# Reading the interface of a minibinder for a fungal F-box protein

The target is an F-box domain-containing protein from the fungal family Pleosporaceae, and the sequence shown may be just one domain of it.

Target sequence: MPSLNDLPAEIIYAILPYTEPDLNPALSIYPLNALAATSRRLRDIVEEHARRQLKKHRNIIPPVKSRKACRRRWLGELCAFCKKNSKRRACFHPALICCTDCDREQFEKMTMTEALRTTGLSKQDLFTPSELHPNLPPLRTGLYPIYGGTATMLSTPDVLARKAYIKSLPRRRNKRPATGVPPGLEKRARQT

The starting minibinder has 64 residues: MRRRDDDDDDDEEERRKMSSDDGRLELYAYLLKRIASSPEGRKLIRNSSKPLKDFYEEYEKYMN

Backbone model:
Amino acid sequence: MPSLNDLPAEIIYAILPYTEPDLNPALSIYPLNALAATSRRLRDIVEEHARRQLKKHRNIIPPVKSRKACRRRWLGELCAFCKKNSKRRACFHPALICCTDCDREQFEKMTMTEALRTTGLSKQDLFTPSELHPNLPPLRTGLYPIYGGTATMLSTPDVLARKAYIKSLPRRRNKRPATGVPPGLEKRARQT
Amino acid sequence: MRRRDDDDDDDEEERRKMSSDDGRLELYAYLLKRIASSPEGRKLIRNSSKPLKDFYEEYEKYMN
């Protein structure tokens, strides 16, 4: 099978920007690390790419002493979005370095209380695979410090995707019949 | 300047992944899907030299 290492360097430099974080969906930044681990040639190309990126963002003097010093600086010590100094990790993406402002701006968050209110679904239906929805879409979560403690924050797009998935299922009922009323009658069609 | 041991330790897991066919397939298919998802990326593939076109065609079947 063909290797990326077989491409001309100019082609490799042209495709490396596509390894940058994707705003939707969020993306692990490890593609540059994986590329650098492929071969010595790709390691050196990725290091030069990182050096060039550091020079473009004038706050940074590129290090010169290591085969991965520029890559480590670029990926591990700068916010993935604004490139200010940061060692903070994104709430929903622990591998992604992200300052507080960009984390708030780029990754919409809601509390569990907001998620239940916004979806109108039970905690069981929204968060737990079951016979009714065995293949729930992924849901990114993270702990966030708040006044007096911590809160579990949920990715807003992921909550909404789960809502849409659950609402799309063939046998959805408005609510389960909590009373145990004899069925016999489809309740008017309808209740939702 | 010999910092080889530090460099190797930090990248060991990635080297292990990239030594396997499955690890390379996952990365290459992902990267090509990202390139092809934008007009600029599609132009890059379309207007590129033969090596990038051949690389794209080989991995295209794994992008779905």
């Amino acid at each position: 099978m063909p290797s990326l290492n077989d491409l001309p360097a100019e082609i490799i430099y042209a495709i490396l920007p596509y390894t940058e974080p994707d705003l939707n969906p969020a993306l692990s930044i490890y593609p540059l690390n994986a590329l650098a681990a492929t071969s010595r040639r790709l390691r050196d190309i990725v290091e030069e790419h990182a050096r060039r990126q550091l020079k473009k963002h004038r706050n940074i003097i590129p290090p010169v002493k290591s085969r991965k010093a520029c890559r480590r600086r670029w990926l591990g010590e700068l916010c993935a979005f604004c490139k200010k100094n940061s060692k903070r990790r994104a709430c929903f993406h622990p591998a992604l370095i992200c300052c507080t402002d960009c984390d708030r701006e780029q990754f919409e968050k809601m509390t569990m209380t907001e998620a239940l209110r916004t979806t109108g679904l039970s905690k069981q239906d929204l968060f737990t695979p079951s016979e009714l929805h065995p293949n729930l879409p992924p849901l990114r979560t993270g702990l966030y410090p708040i006044y007096g403690g911590t809160a579990t924050m949920l990715s807003t797009p992921d909550v909404l995707a789960r809502k849409a998935y659950i609402k799309s299922l063939p046998r959805r009922r408005n609510k389960r019949p909590a009373t145990g009323v004899p069925p016999g009658l489809e309740k008017r069609a309808r209740q939702t | 300047m010999r910092r080889r041991d530090d460099d190797d330790d930090d990248d060991e897991e990635e080297r292990r992944k990239m030594s396997s066919d499955d690890g390379r397939l996952e990365l290459y298919a992902y990267l090509l899907k990202r390139i092809a998802s934008s007009p600029e990326g599609r132009k890059l593939i379309r207007n590129s030299s033969k090596p990038l076109k051949d690389f794209y065609e080989e991995y295209e079947k794994y992008m779905n």

The site on the target includes the N-terminal residues M1 to L4, a largely nonpolar helical surface with I11, I15, Y18, P31, A34 and L35, a loop carrying D22, L27 and I29, and a basic patch around K68 and R71. All structures and effects here come from computer prediction, and real binding may differ.

Each mutant is made from and compared with the incumbent, the best design so far, which at first is the starting design. Replacements are always in the binder.

## 1. E14A

Binder E14, in helix 1, lies against target N33 and A34. What happens when it shrinks to alanine?

Prediction: Computed binding stays about level, and the incumbent remains. The alanine only grazes target I29, N33, A34 and A37, suggesting that the glutamate's packing contributes little.

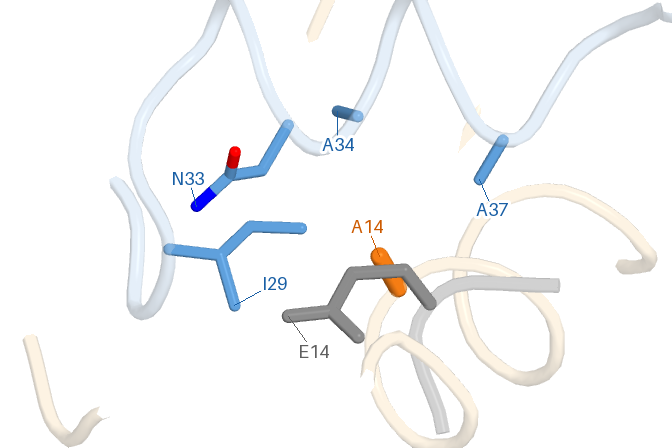
E14A beside target I29, N33, A34 and A37, with the old side chain gray, the new one orange and target residues blue. Here and below, any dashes link polar atoms that lie close in one sampled model; the discussion ignores those that don't recur across predictions.

## 2. Y28E

Binder Y28, in helix 2, rests on target S3 and L4 and hydrogen-bonds to the L4 backbone. How does glutamate fare here?

Prediction: The modelled interface deteriorates, so the replacement is dropped. Glutamate keeps the hydrogen bond and the contact with target L4 but loses S3. The broad aromatic ring probably covers this segment better than a flexible, charged side chain.

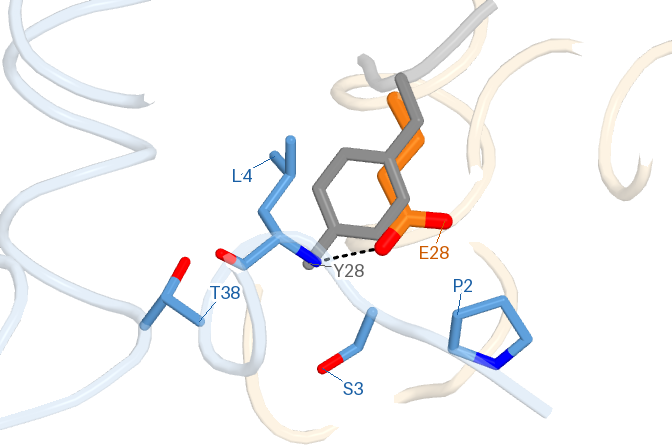
Y28E with target P2, S3, L4 and T38.

## 3. E14G

Glycine removes the side chain of binder E14, which touches target N33 and A34. What is the effect?

Prediction: The complex is expected to be about as stable as before, and the incumbent stands. Glycine makes only glancing contact with target I29, A34 and A37. As with alanine, the side chain seems dispensable in this design.

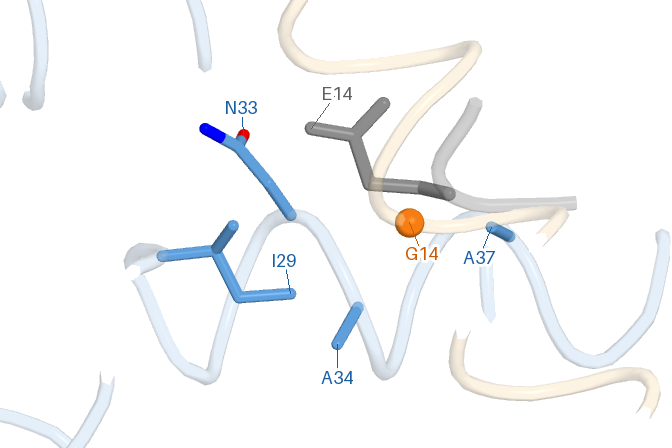
E14G with target I29, N33, A34 and A37.

## 4. D7E

Binder D7, in helix 1, touches target K68 and forms a backbone hydrogen bond with it. Does a longer acid change anything?

Prediction: Computed binding hardly moves, and the mutant is set aside. E7 has no lasting contact with the target, so the original link to K68 appears to matter little.

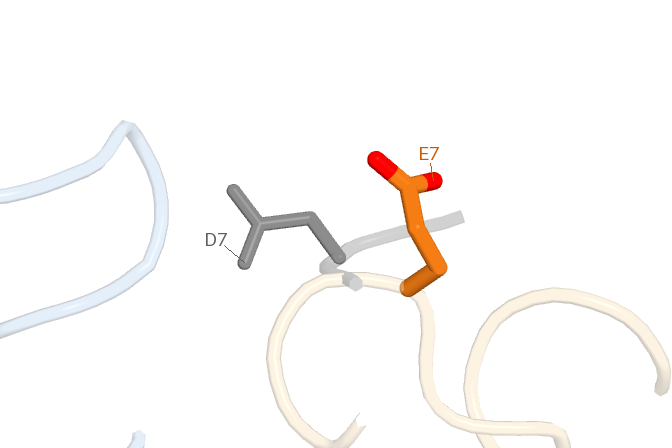
D7E, with the old binder overlaid on the new pose and no target residue near enough to draw.

## 5. D11Q + P51K

Binder D11, in helix 1, forms a salt bridge with target R71, while binder P51, in helix 4, sits against target P8. What do these replacements do together?

Prediction: The modelled interface is essentially as good as before, leaving the incumbent in place. Q11 merely brushes target K68 and R71, and K51 still meets P8. The salt bridge looks expendable, although the two effects could be offsetting each other.

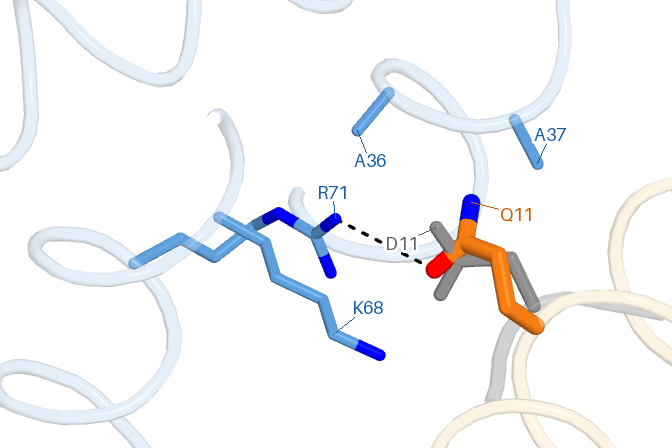
D11Q with target A36, A37, K68 and R71.

## 6. L31Q

Binder L31, in helix 2, leans on target Y18. What follows when a polar amide takes its place?

Prediction: The replacement is expected to hurt and is not kept. Glutamine touches and hydrogen-bonds to target T19 instead of meeting Y18. The new bond probably fails to repay the cost of putting a polar group in nonpolar surroundings.

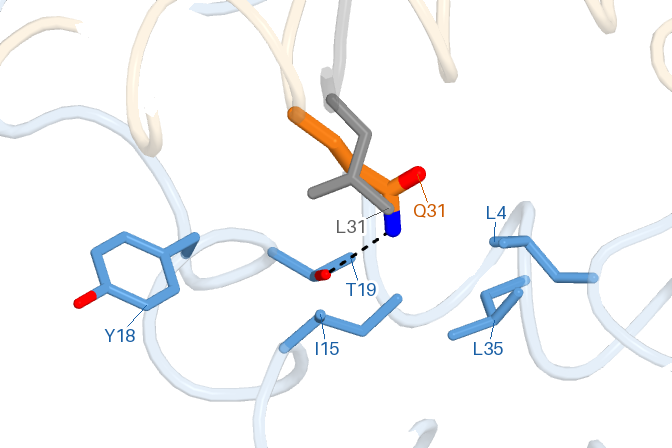
L31Q with target L4, I15, Y18, T19 and L35.

## 7. D7E + E40S

Binder D7 contacts target K68, and binder E40, in helix 3, skims target Y18. How does this pair of replacements compare?

Prediction: There is no clear shift in computed binding, and the incumbent holds. E7 lies against target K68, while S40 gains a hydrogen bond to Y18. An added bond evidently need not bring a net gain.

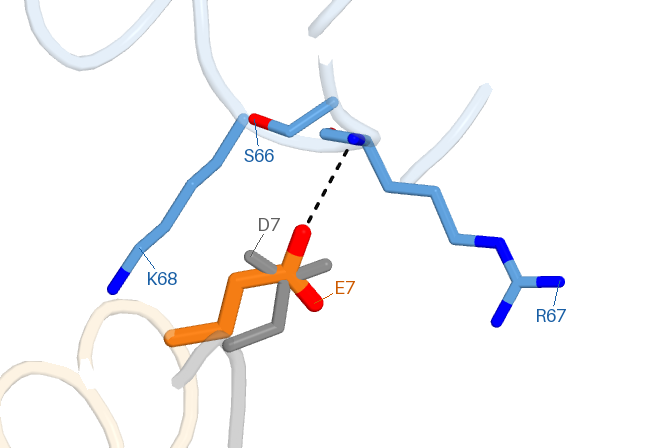
D7E with target S66, R67 and K68.

## 8. R34N

Binder R34, in helix 2, hydrogen-bonds to the backbone of target Y18 and E20. What does the shorter asparagine do?

Prediction: Modelled stability is much the same, so arginine stays. Asparagine keeps the bond to target Y18, loses the one to E20, and nestles against Y18 and L23. That packing may make up for the missing bond.

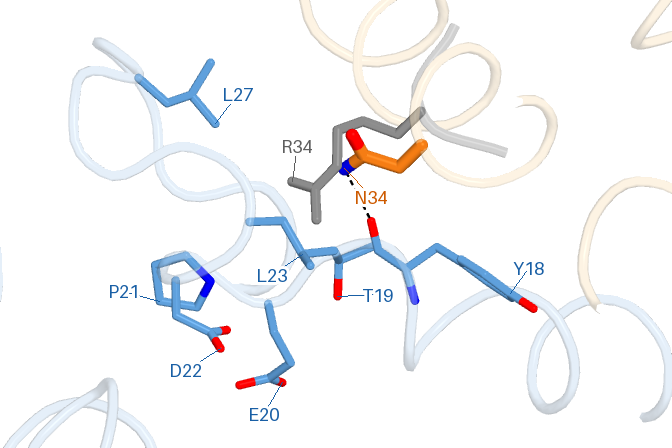
R34N with target Y18, T19, E20, P21, D22, L23 and L27.

## 9. S38P

Binder S38, in the loop after helix 2, lightly touches target Y18. What is the effect of a rigid proline?

Prediction: It is expected to make little difference and is not adopted. Proline fits more closely against target Y18, a common arrangement for these rings, but the extra contact seems too minor to tell.

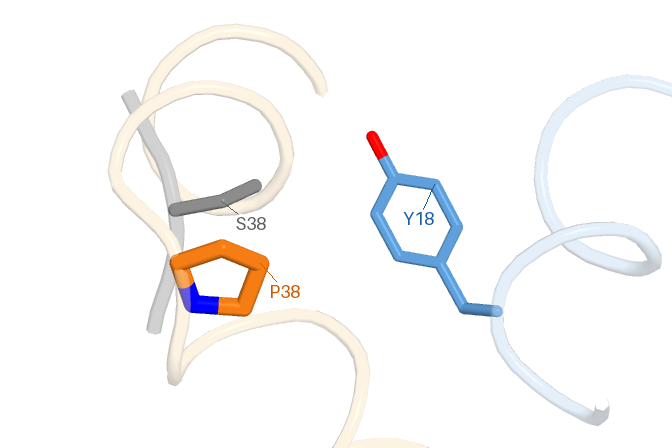
S38P with target Y18.

## 10. D11E + K17F

In helix 1, binder D11 pairs with target R71, and binder K17 has no regular partner on the target. What comes of a longer acid and an aromatic ring?

Prediction: The modelled interface improves, and this mutant becomes the incumbent. F17 settles against target I29 and A34. E11 forms a salt bridge with target R67 and touches K68, while binder E14 takes over the bridge to R71. New nonpolar contact and rearranged charge pairs are both plausible causes, and neither replacement is tested alone.

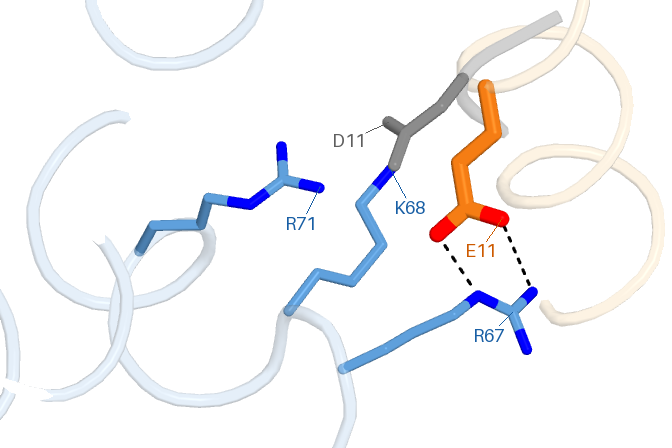
D11E with target R67, K68 and R71.

## 11. E14K + I35T

Binder E14 now touches target N33 and pairs with R71. Binder I35, in helix 2, lies against target I15 and Y18. How does the complex respond to lysine and threonine?

Prediction: Computed binding goes down sharply, and both replacements are discarded. K14 contacts target I29, N33 and A37 but brings positive charge close to R71. The smaller, more polar T35 keeps target Y18 and loses I15. Repulsion, lost nonpolar packing or both could be responsible.

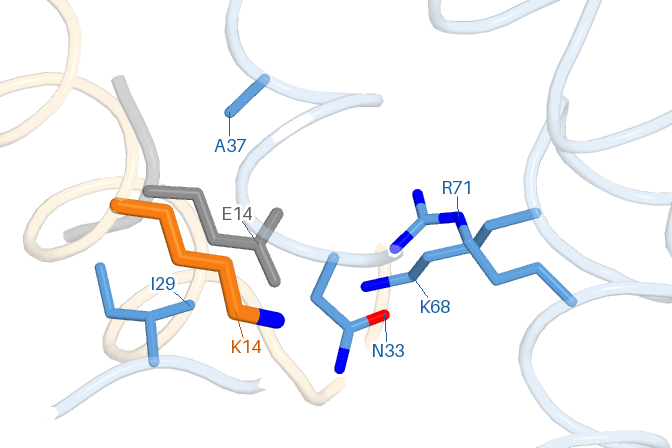
E14K with target I29, N33, A37, K68 and R71.

## 12. L27D

Binder L27, in helix 2, sits against target P31, A34 and L35. What happens with aspartate there?

Prediction: The replacement is predicted to destabilize the complex severely, so the incumbent is retained. Aspartate keeps only target A34, and the binder shifts its pose, with binder F17 and M18 losing their contacts with target I29 and A34, respectively. This nonpolar patch probably cannot compensate a charge drawn out of water.

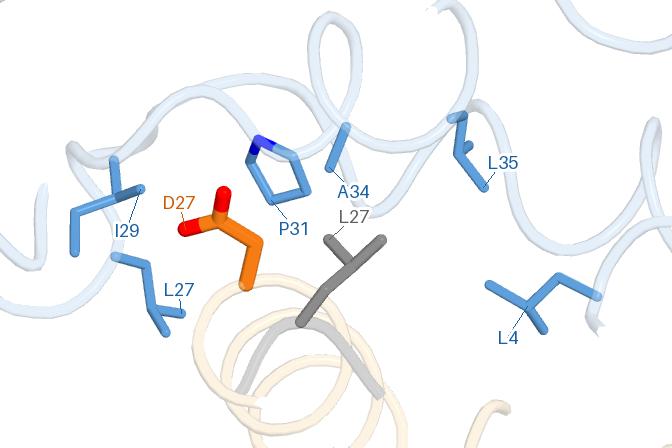
L27D with target L4, L27, I29, P31, A34 and L35.

## 13. D8G + E40R

Binder D8, in helix 1, grazes target R67, and binder E40 grazes target Y18. What results from removing one charge and reversing the other?

Prediction: The modelled interface neither gains nor loses appreciably, and the incumbent continues. G8 makes no consistent contact, and R40 stays at the fringe of target Y18. Both positions seem too peripheral for their charge to count for much.

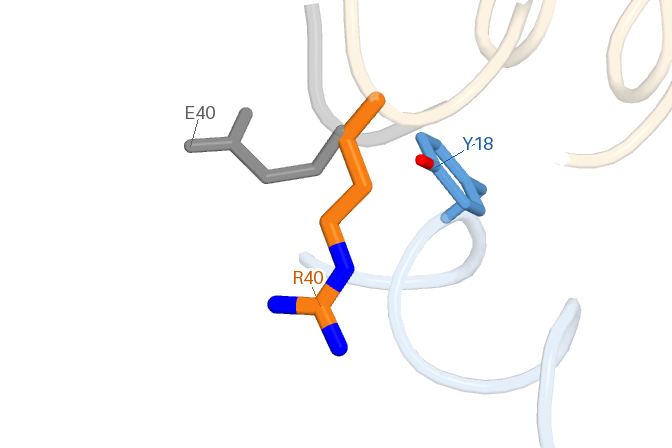
E40R with target Y18.

## 14. R15T

Binder R15, in helix 1, has only faint contact with target A37 in the incumbent. How does threonine compare?

Prediction: Computed binding is roughly unchanged, and the mutant is passed over. Threonine touches target A37 just as lightly. Elsewhere, binder E14 loses its salt bridge to target R71 and binder R34 gains one to target D22, changes that may balance.

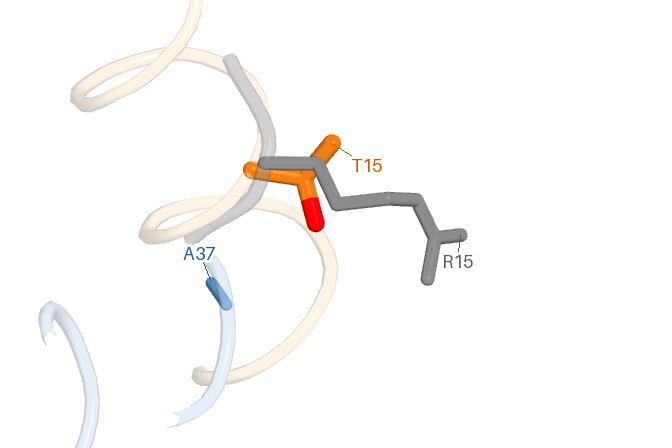
R15T with target A37.

## 15. Y30E

Binder Y30, in helix 2, hydrogen-bonds to target D22 and covers target A26, L27 and P31. What does glutamate do here?

Prediction: Computed binding goes up, making this the new incumbent, with D11E and K17F carried along. E30 still meets target A26 and L27, but loses P31 and the hydrogen bond and places a negative charge near D22. Binder M18 gains contact with target T38, yet the local contacts do not explain the improvement.

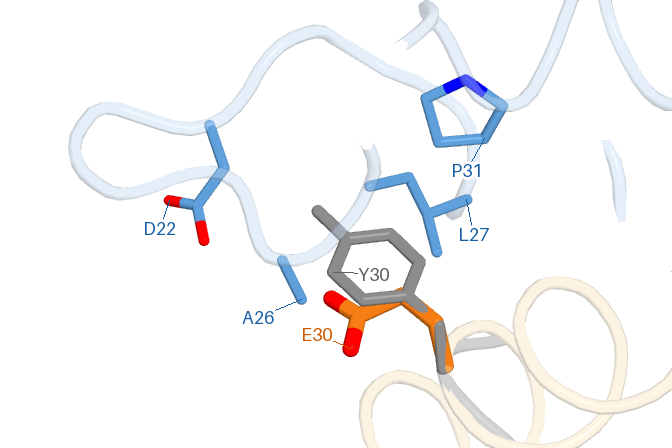
Y30E with target D22, A26, L27 and P31.

## 16. E30Q

Binder E30 touches target A26 and L27, close to the acidic D22. What happens when glutamine keeps the shape and removes the charge?

Prediction: The modelled interface deteriorates, and E30 stays. Q30 holds on to target L27 but loses A26, and binder M18 loses target T38. Those losses may contribute, but why glutamate outdoes both glutamine and tyrosine remains unclear.

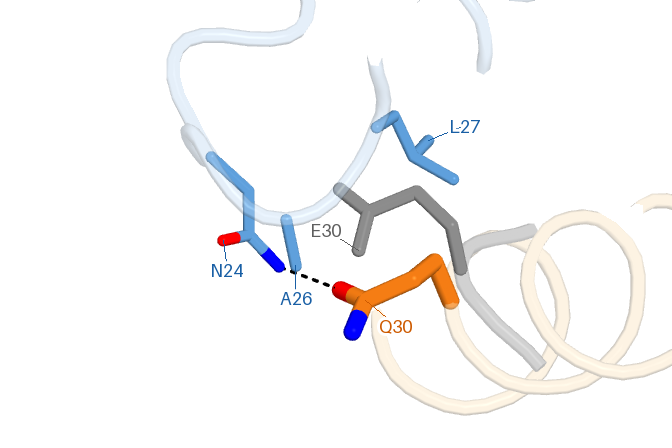
E30Q with target N24, A26 and L27.

## 17. D8S + L27F

Binder D8 now has no persistent target contact, while binder L27 rests on target L4, P31 and A34. How do serine and a bulkier phenylalanine fare?

Prediction: The pair is expected to be about neutral, and the incumbent is kept. S8 remains unengaged. F27 retains leucine's partners and adds target L27 and L35, though binder F17 loses target A34 and binder M18 loses target T38. The patch seems to accept a larger nonpolar group without rewarding it.

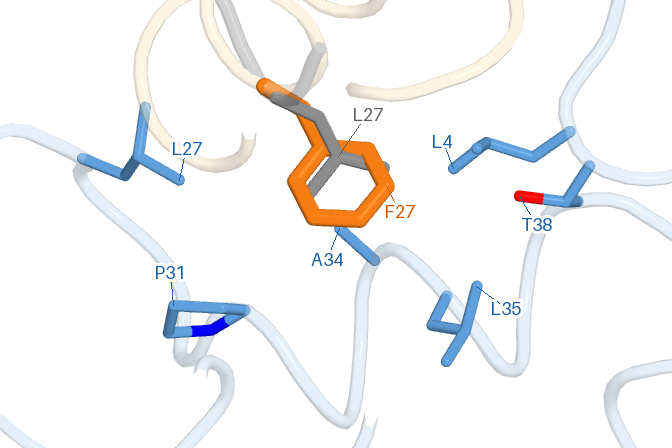
L27F with target L4, L27, P31, A34, L35 and T38.

## The resulting design

The best design overall is mutant 15, which carries D11E + K17F + Y30E. Its interface is confidently predicted, and its computed binding is better than the starting design's.

Final sequence: MRRRDDDDDDEEEERRFMSSDDGRLELYAELLKRIASSPEGRKLIRNSSKPLKDFYEEYEKYMN

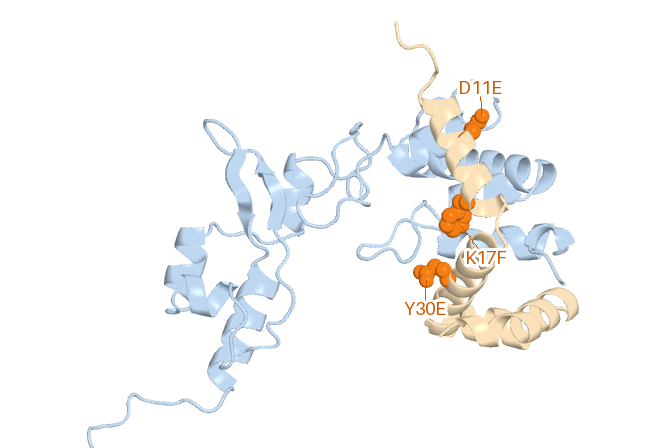
The whole final complex, with the target pale blue, the binder pale orange and the side chains that differ from the start as orange spheres.

## What this target wants from a binder

The predictions favor a nonpolar face on binder helix 2. Position 27 suits leucine or phenylalanine against target L4, P31 and A34. Position 28 prefers tyrosine to glutamate beside target S3 and L4, and position 31 prefers leucine to glutamine. Binder I35, against target I15 and Y18, is worth keeping, though it is only replaced as part of a pair. Position 30 favors glutamate despite nearby target D22, for reasons the contacts leave open.

On helix 1, the favored combination is E11 near the target's basic patch and F17 against target L27, I29 and A34. Binder L44, L52, F55 and Y59 extend the interface over target A14, I11 and the N-terminus, but their importance is untested. Binder positions 7, 8, 15, 34, 38, 40 and 51 tolerate the replacements tried.

Above all, the predictions argue against aspartate at binder position 27 and against lysine at 14, near target R71, combined with threonine at 35. They also discourage trading nonpolar packing at 31 for a hydrogen bond.